# Editing an antibody Fv against an Enterococcus italicus helix-turn-helix protein

The target is the helix-turn-helix type 11 domain-containing protein from Enterococcus italicus.

Target sequence, whose residues take no prefix: MQELTIIEQSVLELIPRGGAVKRSASEIASLVGLERRDIQAVVNRLVKKGVPIVAKRDGRYIERGYYIATTEEERTKGLISLKRQQKDTEERIKLVEHADLKNWENNLKRAVSE

Starting Fv, with heavy (H:) and light (L:) chains each numbered sequentially: VH: DVQLQESGPSLVKPSQTLSLTCSVTGDSDTITEMSWIRKFPGNRLEYMGYVLSDKYTGYNPSLKSRISITRDTSKNQYYLDLNSVTTEDTATYYCANLLKGYWGQGTLVTVSA VL: DIVLTQSPATLSVTPGNSVSLSCRASQSVGNYLHWYQQKSHESPRLLIKAANRLASGIPSRFSGSGSGTDFTLSINSVETEDFGMYFCQQLDGSFITFGGGTKLEIK

A model of the two together, with the target as the first chain:
């Protein structure tokens, strides 16, 4: 088991187990006396240390936040948005890789709004 | 606001247990962590350990065999027990929430026969 | 296990002049380094949080800089109430450590 810093331990304590309750980075930051960006960095470090933290980043504000996945269903559900982002990123890379550097502008049909 | 106050004996004999209390007043619900720190003669600070709201503890390895840090939520109190003290444990002891920067006033404990 | 080395051990300054205090970590602590002031018979007072963030109620003549292993506390135009001990503290290791301190005294 990797050792955690006091900041990591304090943040980990505040992240709910299971997806029924979520806690935002801003709320955690206020409770520990840091800023939201610090919480995001600490969560990333905890994930690198094996803590299965997932986030709901969409929907209403009160439904957003971090939680720790406790079942395979929660883990899979918590990763849907991130996996979609990964797929979109891969698609964008392929599109730029295969773009015609010399003729891309000439191949565009200019739209005329009338 | 949060106020922290250490209390306990000012004199402890060698081989005994040093027991201190940290009392929290004010917005005590904002305290998620309580640390104990001591300052030796000569102004050297030593971090001793902490307890979290879920009673998880972390201790300085040099003290791990002798130290216990606990809390009583109903009393808003935190406790330090340091076993088998020697004259080298003479110091001013502080409780603190280090993440937010709240410190108690400190209490001098002298270990002497 | 992260050693914080502060220099100089003592710094004499005439009020009105500016000073810089050094803290070096034996390994990287990112930006998780705090600076404290401690005057005689008082508790430590948090000055700088997370390397460069001024704590609430602290005058703007105090500032912090650095990251990783090298950190600096600066005091522009030192005032008489600024004399005392200054400590750095890291929060990124497996346990918290403090530097040995710098005594700021009147020249």
């Amino acid at each position: 088991m990797q050792e955690l810093t006091i900041i990591e331990q304090s943040v980990l304590e505040l992240i709910p187990r299971g997806g029924a309750v979520k806690r935002s980075a801003s709320e955690i930051a206020s409770l520990v006396g840091l800023e939201r960006r610090d919480i995001q960095a600490v969560v990333n470090r905890l994930v690198k240390k094996g803590v299965p933290i997932v986030a709901k980043r969409d929907g209403r504000y009160i439904e957003r936040g971090y939680y720790i996945a406790t079942t395979e269903e929660e883990r899979t559900k918590g990763l849907i948005s991130l996996k979609r982002q990964q797929k979109d990123t891969e698609e964008r890379i392929k599109l730029v890789e295969h773009a015609d550097l010399k003729n891309w502008e000439n191949n565009l049909k200019r739209a005329v709004s009338e | 606001d949060v106020q922290l106050q250490e209390s306990g004996p000012s004199l402890v004999k060698p081989s005994q247990t040093l027991s201190l209390t940290c009392s929290v007043t004010g917005d005590s619900d904002t305290i998620t962590e309580m640390s104990w720190i001591r300052k030796f003669p000569g102004n050297r600070l030593e971090y001793m350990g902490y307890v979290l709201s879920d009673k998880y503890t972390g201790y300085n390895p040099s003290l791990k065999s002798r130290i216990s840090i606990t809390r009583d939520t109903s009393k808003n109190q935190y406790y330090l027990d340091l076993n088998s003290v020697t004259t080298e444990d003479t110091a001013t002891y502080y409780c603190a929430n280090l993440l937010k920067g709240y410190w108690g006033q400190g209490t001098l404990v002298t270990v002497s026969a | 296990d992260i050693v914080l080395t502060q220099s100089p051990a003592t710094l004499s300054v005439t009020p009105g002049n500016s000073v810089s205090l050094s803290c070096r970590a034996s390994q990287s602590v990112g930006n998780y380094l705090h600076w404290y002031q401690q005057k005689s018979h008082e508790s430590p007072r948090l000055l700088i949080k997370a390397a460069n963030r001024l704590a609430s109620g602290i005058p703007s003549r105090f500032s912090g800089s650095g990251s990783g292993t090298d950190f600096t506390l600066s005091i522009n135009s030192v005032e008489t109430e600024d004399f005392g001990m200054y400590f750095c503290q890291q929060l990124d290791g497996s346990f918290i450590t403090f530097g040995g301190g710098t005594k700021l005294e009147i020249k």

All structures and effects described here come from a structural model and are plausible predictions, unverified by measurement.

## Step 1: H:leucine 99 to tyrosine, L:leucine 91 to arginine

In the starting design, our first baseline, H:Leu99 packs against the target's Ile7 and Val32, and L:Leu91 also meets Ile7. With these edits, the Fv is predicted to bind less strongly. The model cannot place the variant reliably. A larger ring or a charge may suit this nonpolar patch poorly, but either edit could be responsible.

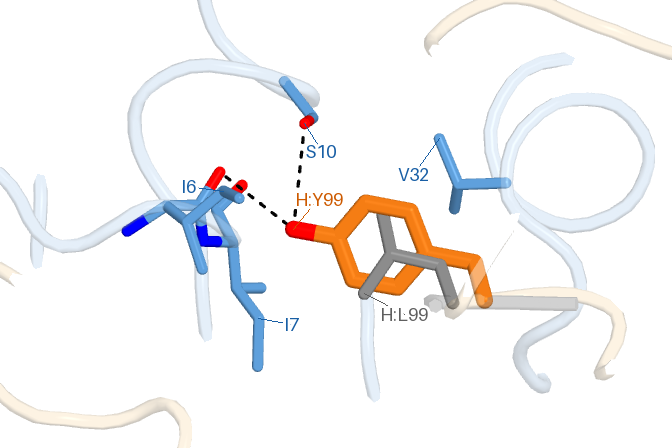
H:Leu99 to tyrosine near Ile6, Ile7, Ser10 and Val32, with the old side chain gray, the new one orange and target residues blue. These views use one predicted model apiece and draw its polar contacts as dashes; the text counts only contacts that most of the models share.

## Step 2: L:serine 94 to glycine

L:Ser94 lies against Glu3 and hydrogen-bonds to it. As a result of the edit, predicted affinity decreases, and no dependable pose emerges. Glycine has no side chain to offer Glu3 and may also loosen the loop.

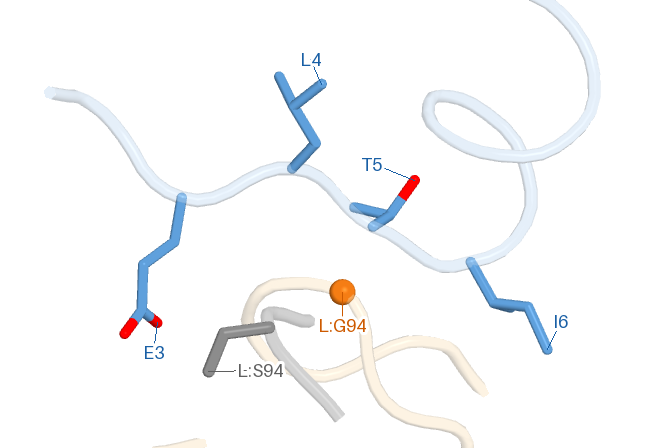
L:Ser94 to glycine, overlaid on the earlier pose near Glu3, Leu4, Thr5 and Ile6.

## Step 3: H:lysine 100 to methionine, L:aspartate 92 to threonine

H:Lys100 hydrogen-bonds to the Leu31 backbone and rests on Val32 and Gly33, while L:Asp92 forms a salt bridge with Arg45. The modelled effect on binding, judged against the baseline, is a reduction. The pose is uncertain. Methionine lacks lysine's amine and threonine lacks aspartate's charge, so either loss could matter.

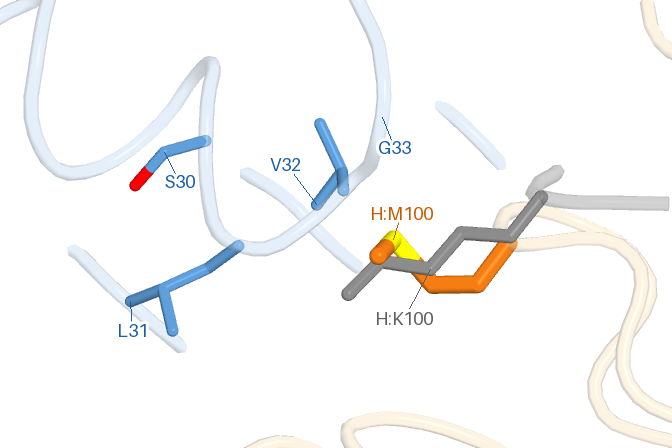
H:Lys100 to methionine beside Ser30, Leu31, Val32 and Gly33.

## Step 4: H:leucine 99 to glutamine, H:lysine 100 to leucine, L:glycine 93 to serine

H:Leu99 covers Ile7 and Val32, H:Lys100 bonds to the Leu31 backbone, and L:Gly93 grazes Thr5. Together the edits are predicted to weaken binding, leaving no trustworthy pose. Glutamine's polar amide may sit badly on the nonpolar patch, though the other edits may contribute.

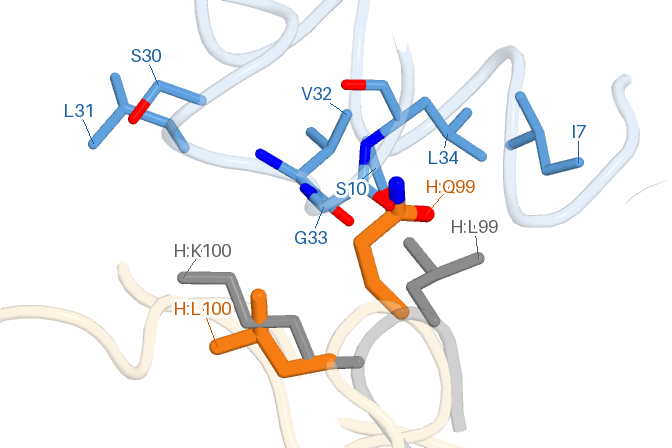
H:Leu99 to glutamine and H:Lys100 to leucine, overlaid on the earlier pose near Ile7, Ser10 and Ser30 through Leu34.

## Step 5: L:arginine 53 to threonine, L:aspartate 92 to alanine

L:Arg53 pairs with Asp38 and touches Glu35, though it lies near the like-charged Arg37. L:Asp92 pairs with Arg45. The expected effect on affinity is detrimental. Although the pose is unresolved, neither replacement can form a salt bridge, which may explain the loss. The starting design remains the baseline.

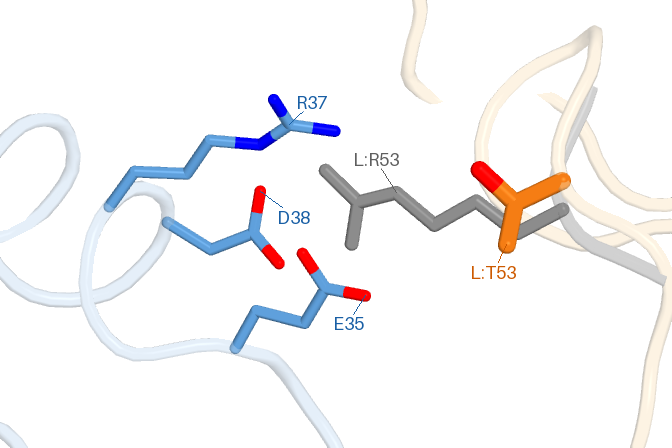
L:Arg53 to threonine, overlaid on the earlier pose near Glu35, Arg37 and Asp38.

## Step 6: L:serine 94 to valine

L:Ser94 offers Glu3 both a hydroxyl and a small packing surface. With valine here, the Fv is predicted to bind more strongly, and this becomes the baseline. L:Val94 still packs against Glu3, without the hydrogen bond. Taken with the glycine result, this suggests that side-chain bulk matters more than the hydroxyl.

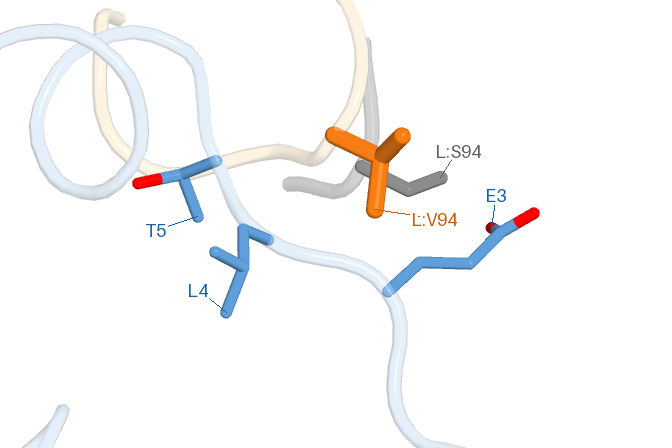
L:Ser94 to valine beside Glu3, Leu4 and Thr5.

## Step 7: H:threonine 32 to valine, L:leucine 91 to tyrosine

H:Thr32 sits against Leu14 and Leu31, and L:Leu91 against Ile7. As a result of the pair, computed affinity increases, and both edits are kept.

H:Val32 retains both leucines and adds Ser10, while L:Tyr91 stays on Ile7. L:Tyr32 gains contact with Leu34 and a hydrogen bond to Asp38. Meanwhile H:Leu99 leaves Val32, and hydrogen bonds from H:Ser53 to Glu13 and L:Lys49 to Gly33 disappear. Replacing a hydroxyl with a methyl plausibly suits the leucines, and a ring may cover Ile7 better, but the credit cannot be divided.

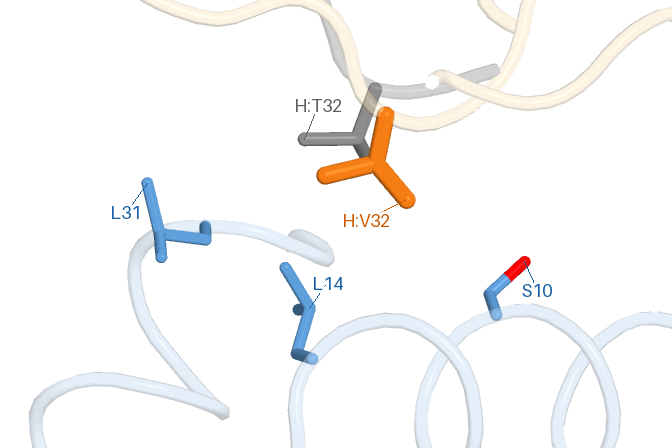
H:Thr32 to valine beside Ser10, Leu14 and Leu31.

## Step 8: H:leucine 52 to serine

H:Leu52 lies across Gln9 and Glu13. The predicted effect on binding, relative to the baseline, is a large reduction, and the model finds no convincing pose. Even polar residues have nonpolar stems, and serine is probably too small and polar to cover them.

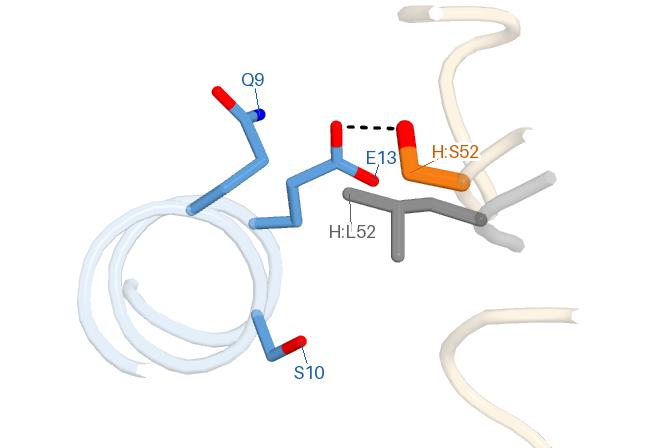
H:Leu52 to serine beside Gln9, Ser10 and Glu13.

## Step 9: H:aspartate 54 to serine, H:leucine 98 to threonine

H:Asp54 makes a backbone hydrogen bond to Glu13 but also brings its negative charge close. H:Leu98 has no stable target contact. These edits improve predicted binding and enter the baseline.

H:Ser54 keeps the backbone bond and adds one from its side chain, while H:Thr98 only brushes Ile6. H:Ser53 regains its backbone bond to Glu13, which H:Val32 now touches too. Trading repulsion for a hydrogen bond is the likely explanation, although neither edit is tested alone.

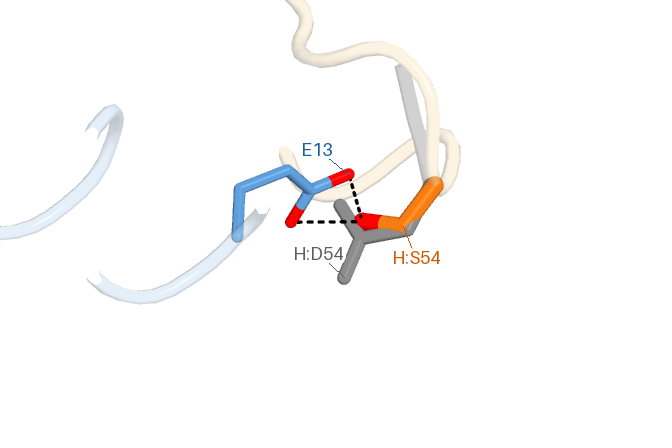
H:Asp54 to serine beside Glu13.

## Step 10: H:aspartate 29 to lysine, H:lysine 100 to phenylalanine

H:Asp29 has no lasting contact, while H:Lys100 now bonds to the backbones of Ser30 and Leu31. No appreciable effect on affinity is expected, so the baseline stands.

H:Lys29 stays clear of the target, and H:Phe100 packs against Leu31, Val32 and Gly33. H:Val32 loses Leu31, and H:Ser53 loses its backbone bond to Glu13. The ring's packing may offset the lost interactions.

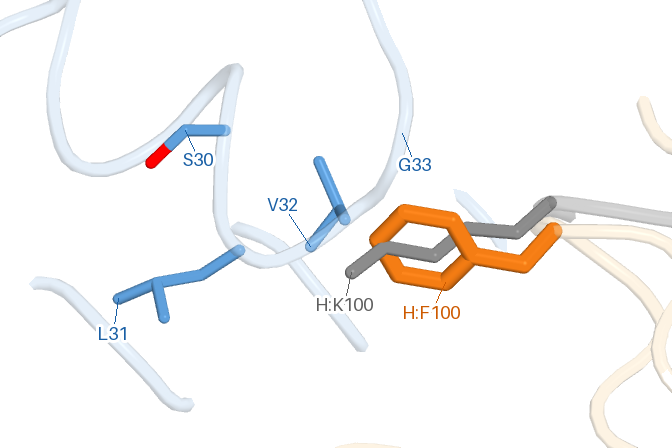
H:Lys100 to phenylalanine beside Ser30, Leu31, Val32 and Gly33.

## Step 11: H:serine 28 to valine, H:threonine 30 to lysine, H:serine 53 to asparagine

H:Ser28 makes no consistent contact, H:Thr30 skims Leu31, and H:Ser53 bonds to Glu13 through backbone and side chain. So edited, the Fv is predicted to bind about as strongly, and the edits are set aside. H:Val28 and H:Lys30 remain peripheral. H:Asn53 keeps only the backbone bond, suggesting that the side-chain bond is dispensable.

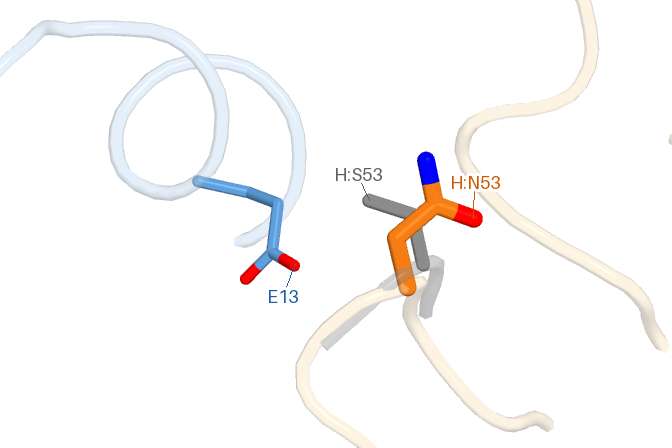
H:Ser53 to asparagine beside Glu13.

## Step 12: H:tyrosine 56 to phenylalanine, H:glycine 58 to arginine, L:asparagine 31 to lysine

H:Tyr56 packs against Gln9 and hydrogen-bonds to it. Neither H:Gly58 nor L:Asn31 engages the target consistently. With these edits, modelled affinity increases, and all three are carried forward.

H:Phe56 keeps the packing without the bond, H:Arg58 reaches the Leu4 backbone, and L:Lys31 forms a salt bridge with Asp38. H:Ser54 gains packing on Glu13 and H:Leu99 on Ile6, while H:Val32 leaves Ser10 and Glu13, and L:Arg53 stops packing on Glu35. The long, positive side chains probably help by reaching oxygen atoms their predecessors could not, though neither is isolated.

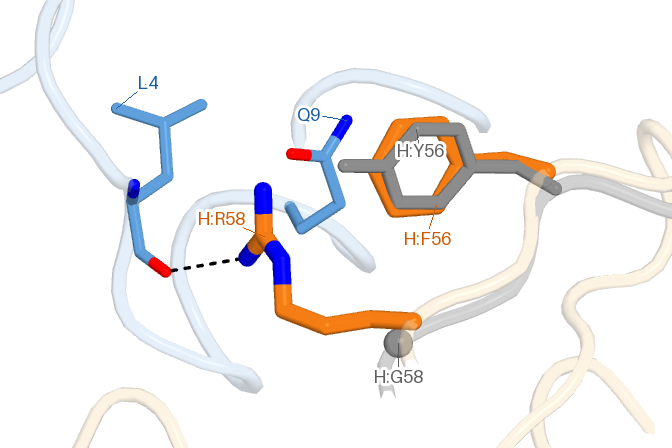
H:Tyr56 to phenylalanine and H:Gly58 to arginine beside Leu4 and Gln9.

## Step 13: H:glutamate 33 to threonine, H:lysine 100 to phenylalanine

H:Glu33 leans on Ile6, and H:Lys100 holds the Ser30 and Leu31 backbones. Against the baseline, the computed effect on binding is neutral, and neither edit is kept.

H:Thr33 retains Ile6 and hydrogen-bonds to Ser10, while H:Phe100 again trades hydrogen bonds for packing. H:Val32 gains packing on Glu13 as H:Ser54 loses it. These exchanges appear to balance.

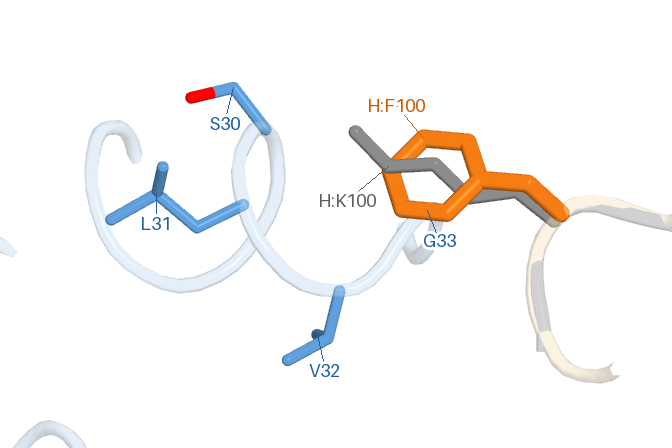
H:Lys100 to phenylalanine near Ser30 through Gly33.

## Step 14: H:aspartate 29 to lysine, H:lysine 100 to phenylalanine

This pair returns on the updated baseline, where H:Asp29 still lacks a partner and H:Lys100 bonds to Ser30 and Leu31. The edits have essentially no effect on predicted binding and are dropped. H:Lys29 just reaches Leu31, H:Phe100 covers Leu31 through Gly33, and H:Leu99 loses Ile6. The ring seems to substitute for lysine without surpassing it.

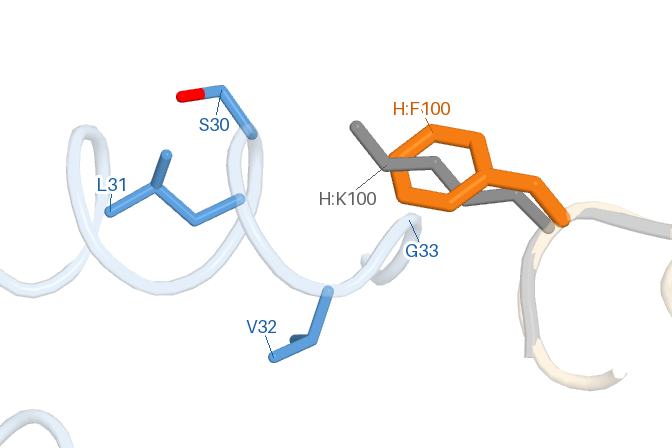
H:Lys100 to phenylalanine next to Ser30, Leu31, Val32 and Gly33.

## Step 15: H:threonine 30 to lysine

H:Thr30 makes only glancing contact with Leu31. No real effect on affinity is expected, and the baseline holds. H:Lys30 grazes Ser30 and Leu31, probably too lightly to matter.

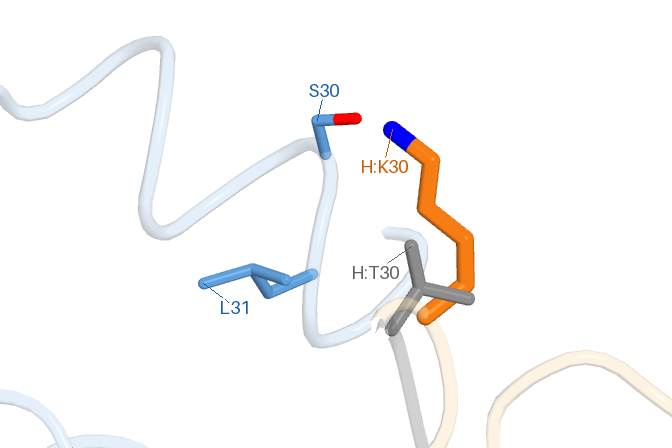
H:Thr30 to lysine beside Ser30 and Leu31.

## Step 16: H:lysine 100 to phenylalanine, L:isoleucine 96 to proline

H:Lys100 bonds to the Ser30 and Leu31 backbones, and L:Ile96 packs against Ile6. With both edits, the Fv is predicted to bind less strongly, so the baseline stays.

H:Phe100 packs as before, and L:Pro96 still touches Ile6. H:Leu99 shifts from Ile6 to Val32, and H:Ser54 loses its packing on Glu13. Since phenylalanine is tolerated in the other combinations, proline is the likelier cause, perhaps by constraining the loop or covering Ile6 less well.

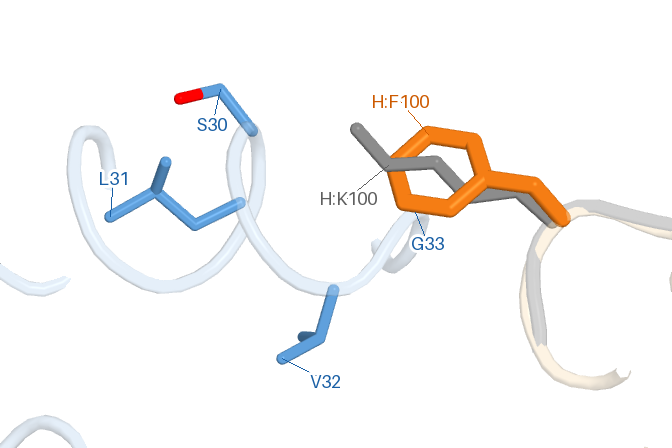
H:Lys100 to phenylalanine alongside Ser30 through Gly33.

## Step 17: H:glutamate 33 to aspartate, H:serine 54 to phenylalanine, L:tyrosine 32 to arginine

H:Glu33 meets Ile6, and H:Ser54 bonds to Glu13. L:Tyr32 spans Ile7, Leu34 and Asp38, hydrogen-bonding to the last. As a result of these edits, predicted affinity decreases, and none is kept.

H:Asp33 only skims Ile6 and Ser10. H:Phe54 keeps its packing and backbone bond to Glu13 but loses the side-chain bond. L:Arg32 retains only Ile7, and the salt bridge from L:Lys31 to Asp38 disappears. Contacts thin at all three sites, so any could contribute.

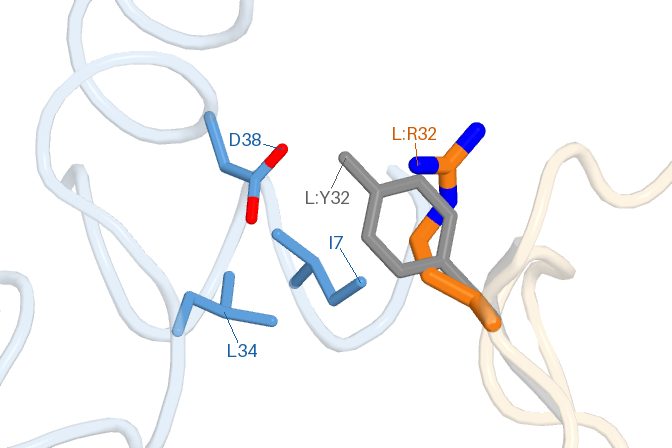
L:Tyr32 to arginine beside Ile7, Leu34 and Asp38.

## The final design and what the target favors

The best design comes from step 12. It carries H:Val32, H:Ser54, H:Phe56, H:Arg58, H:Thr98, L:Lys31, L:Tyr91 and L:Val94, has a confidently modelled interface, and is predicted to bind far better than the start.

Final sequence: VH: DVQLQESGPSLVKPSQTLSLTCSVTGDSDTIVEMSWIRKFPGNRLEYMGYVLSSKFTRYNPSLKSRISITRDTSKNQYYLDLNSVTTEDTATYYCANTLKGYWGQGTLVTVSA VL: DIVLTQSPATLSVTPGNSVSLSCRASQSVGKYLHWYQQKSHESPRLLIKAANRLASGIPSRFSGSGSGTDFTLSINSVETEDFGMYFCQQYDGVFITFGGGTKLEIK

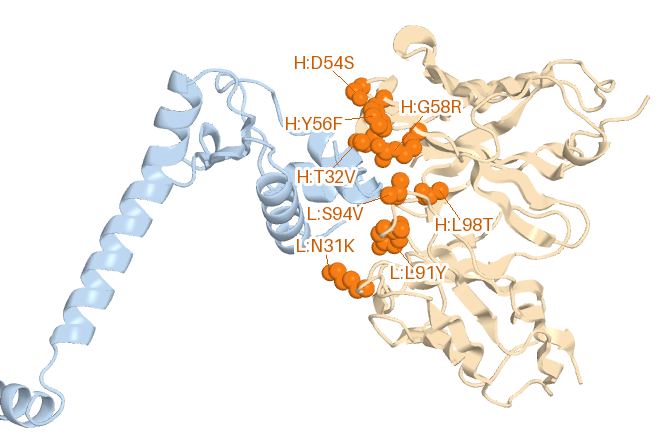
The whole final complex, with the target pale blue, the binder pale orange and side chains that differ from the start as orange spheres.

The predictions favor nonpolar and aromatic cover for the target's helical surface. H:Tyr50, H:Leu99 and L:Ile96 meet Ile6, L:Tyr32 and L:Tyr91 meet Ile7, and H:Val32 meets Leu14 and Leu31. H:Leu52 and H:Phe56 cover Gln9, while L:Val94 packs against Glu3.

Around this core, they favor neutral hydrogen-bond donors at H:53 and H:54 for Glu13, and positive side chains at L:31 and L:53 for Asp38 and Glu35. H:Arg58 and H:Lys100 bond to exposed target backbone, although phenylalanine appears tolerable at H:100.

The clearest things to avoid are shrinking H:Leu52 to serine and removing the side chain at L:94. With less certainty, because these edits come in groups, the predictions also disfavor a negative charge beside Glu13, glutamine or tyrosine at H:99, arginine at L:32 or L:91, proline at L:96, and removing the charge at L:53 or L:92.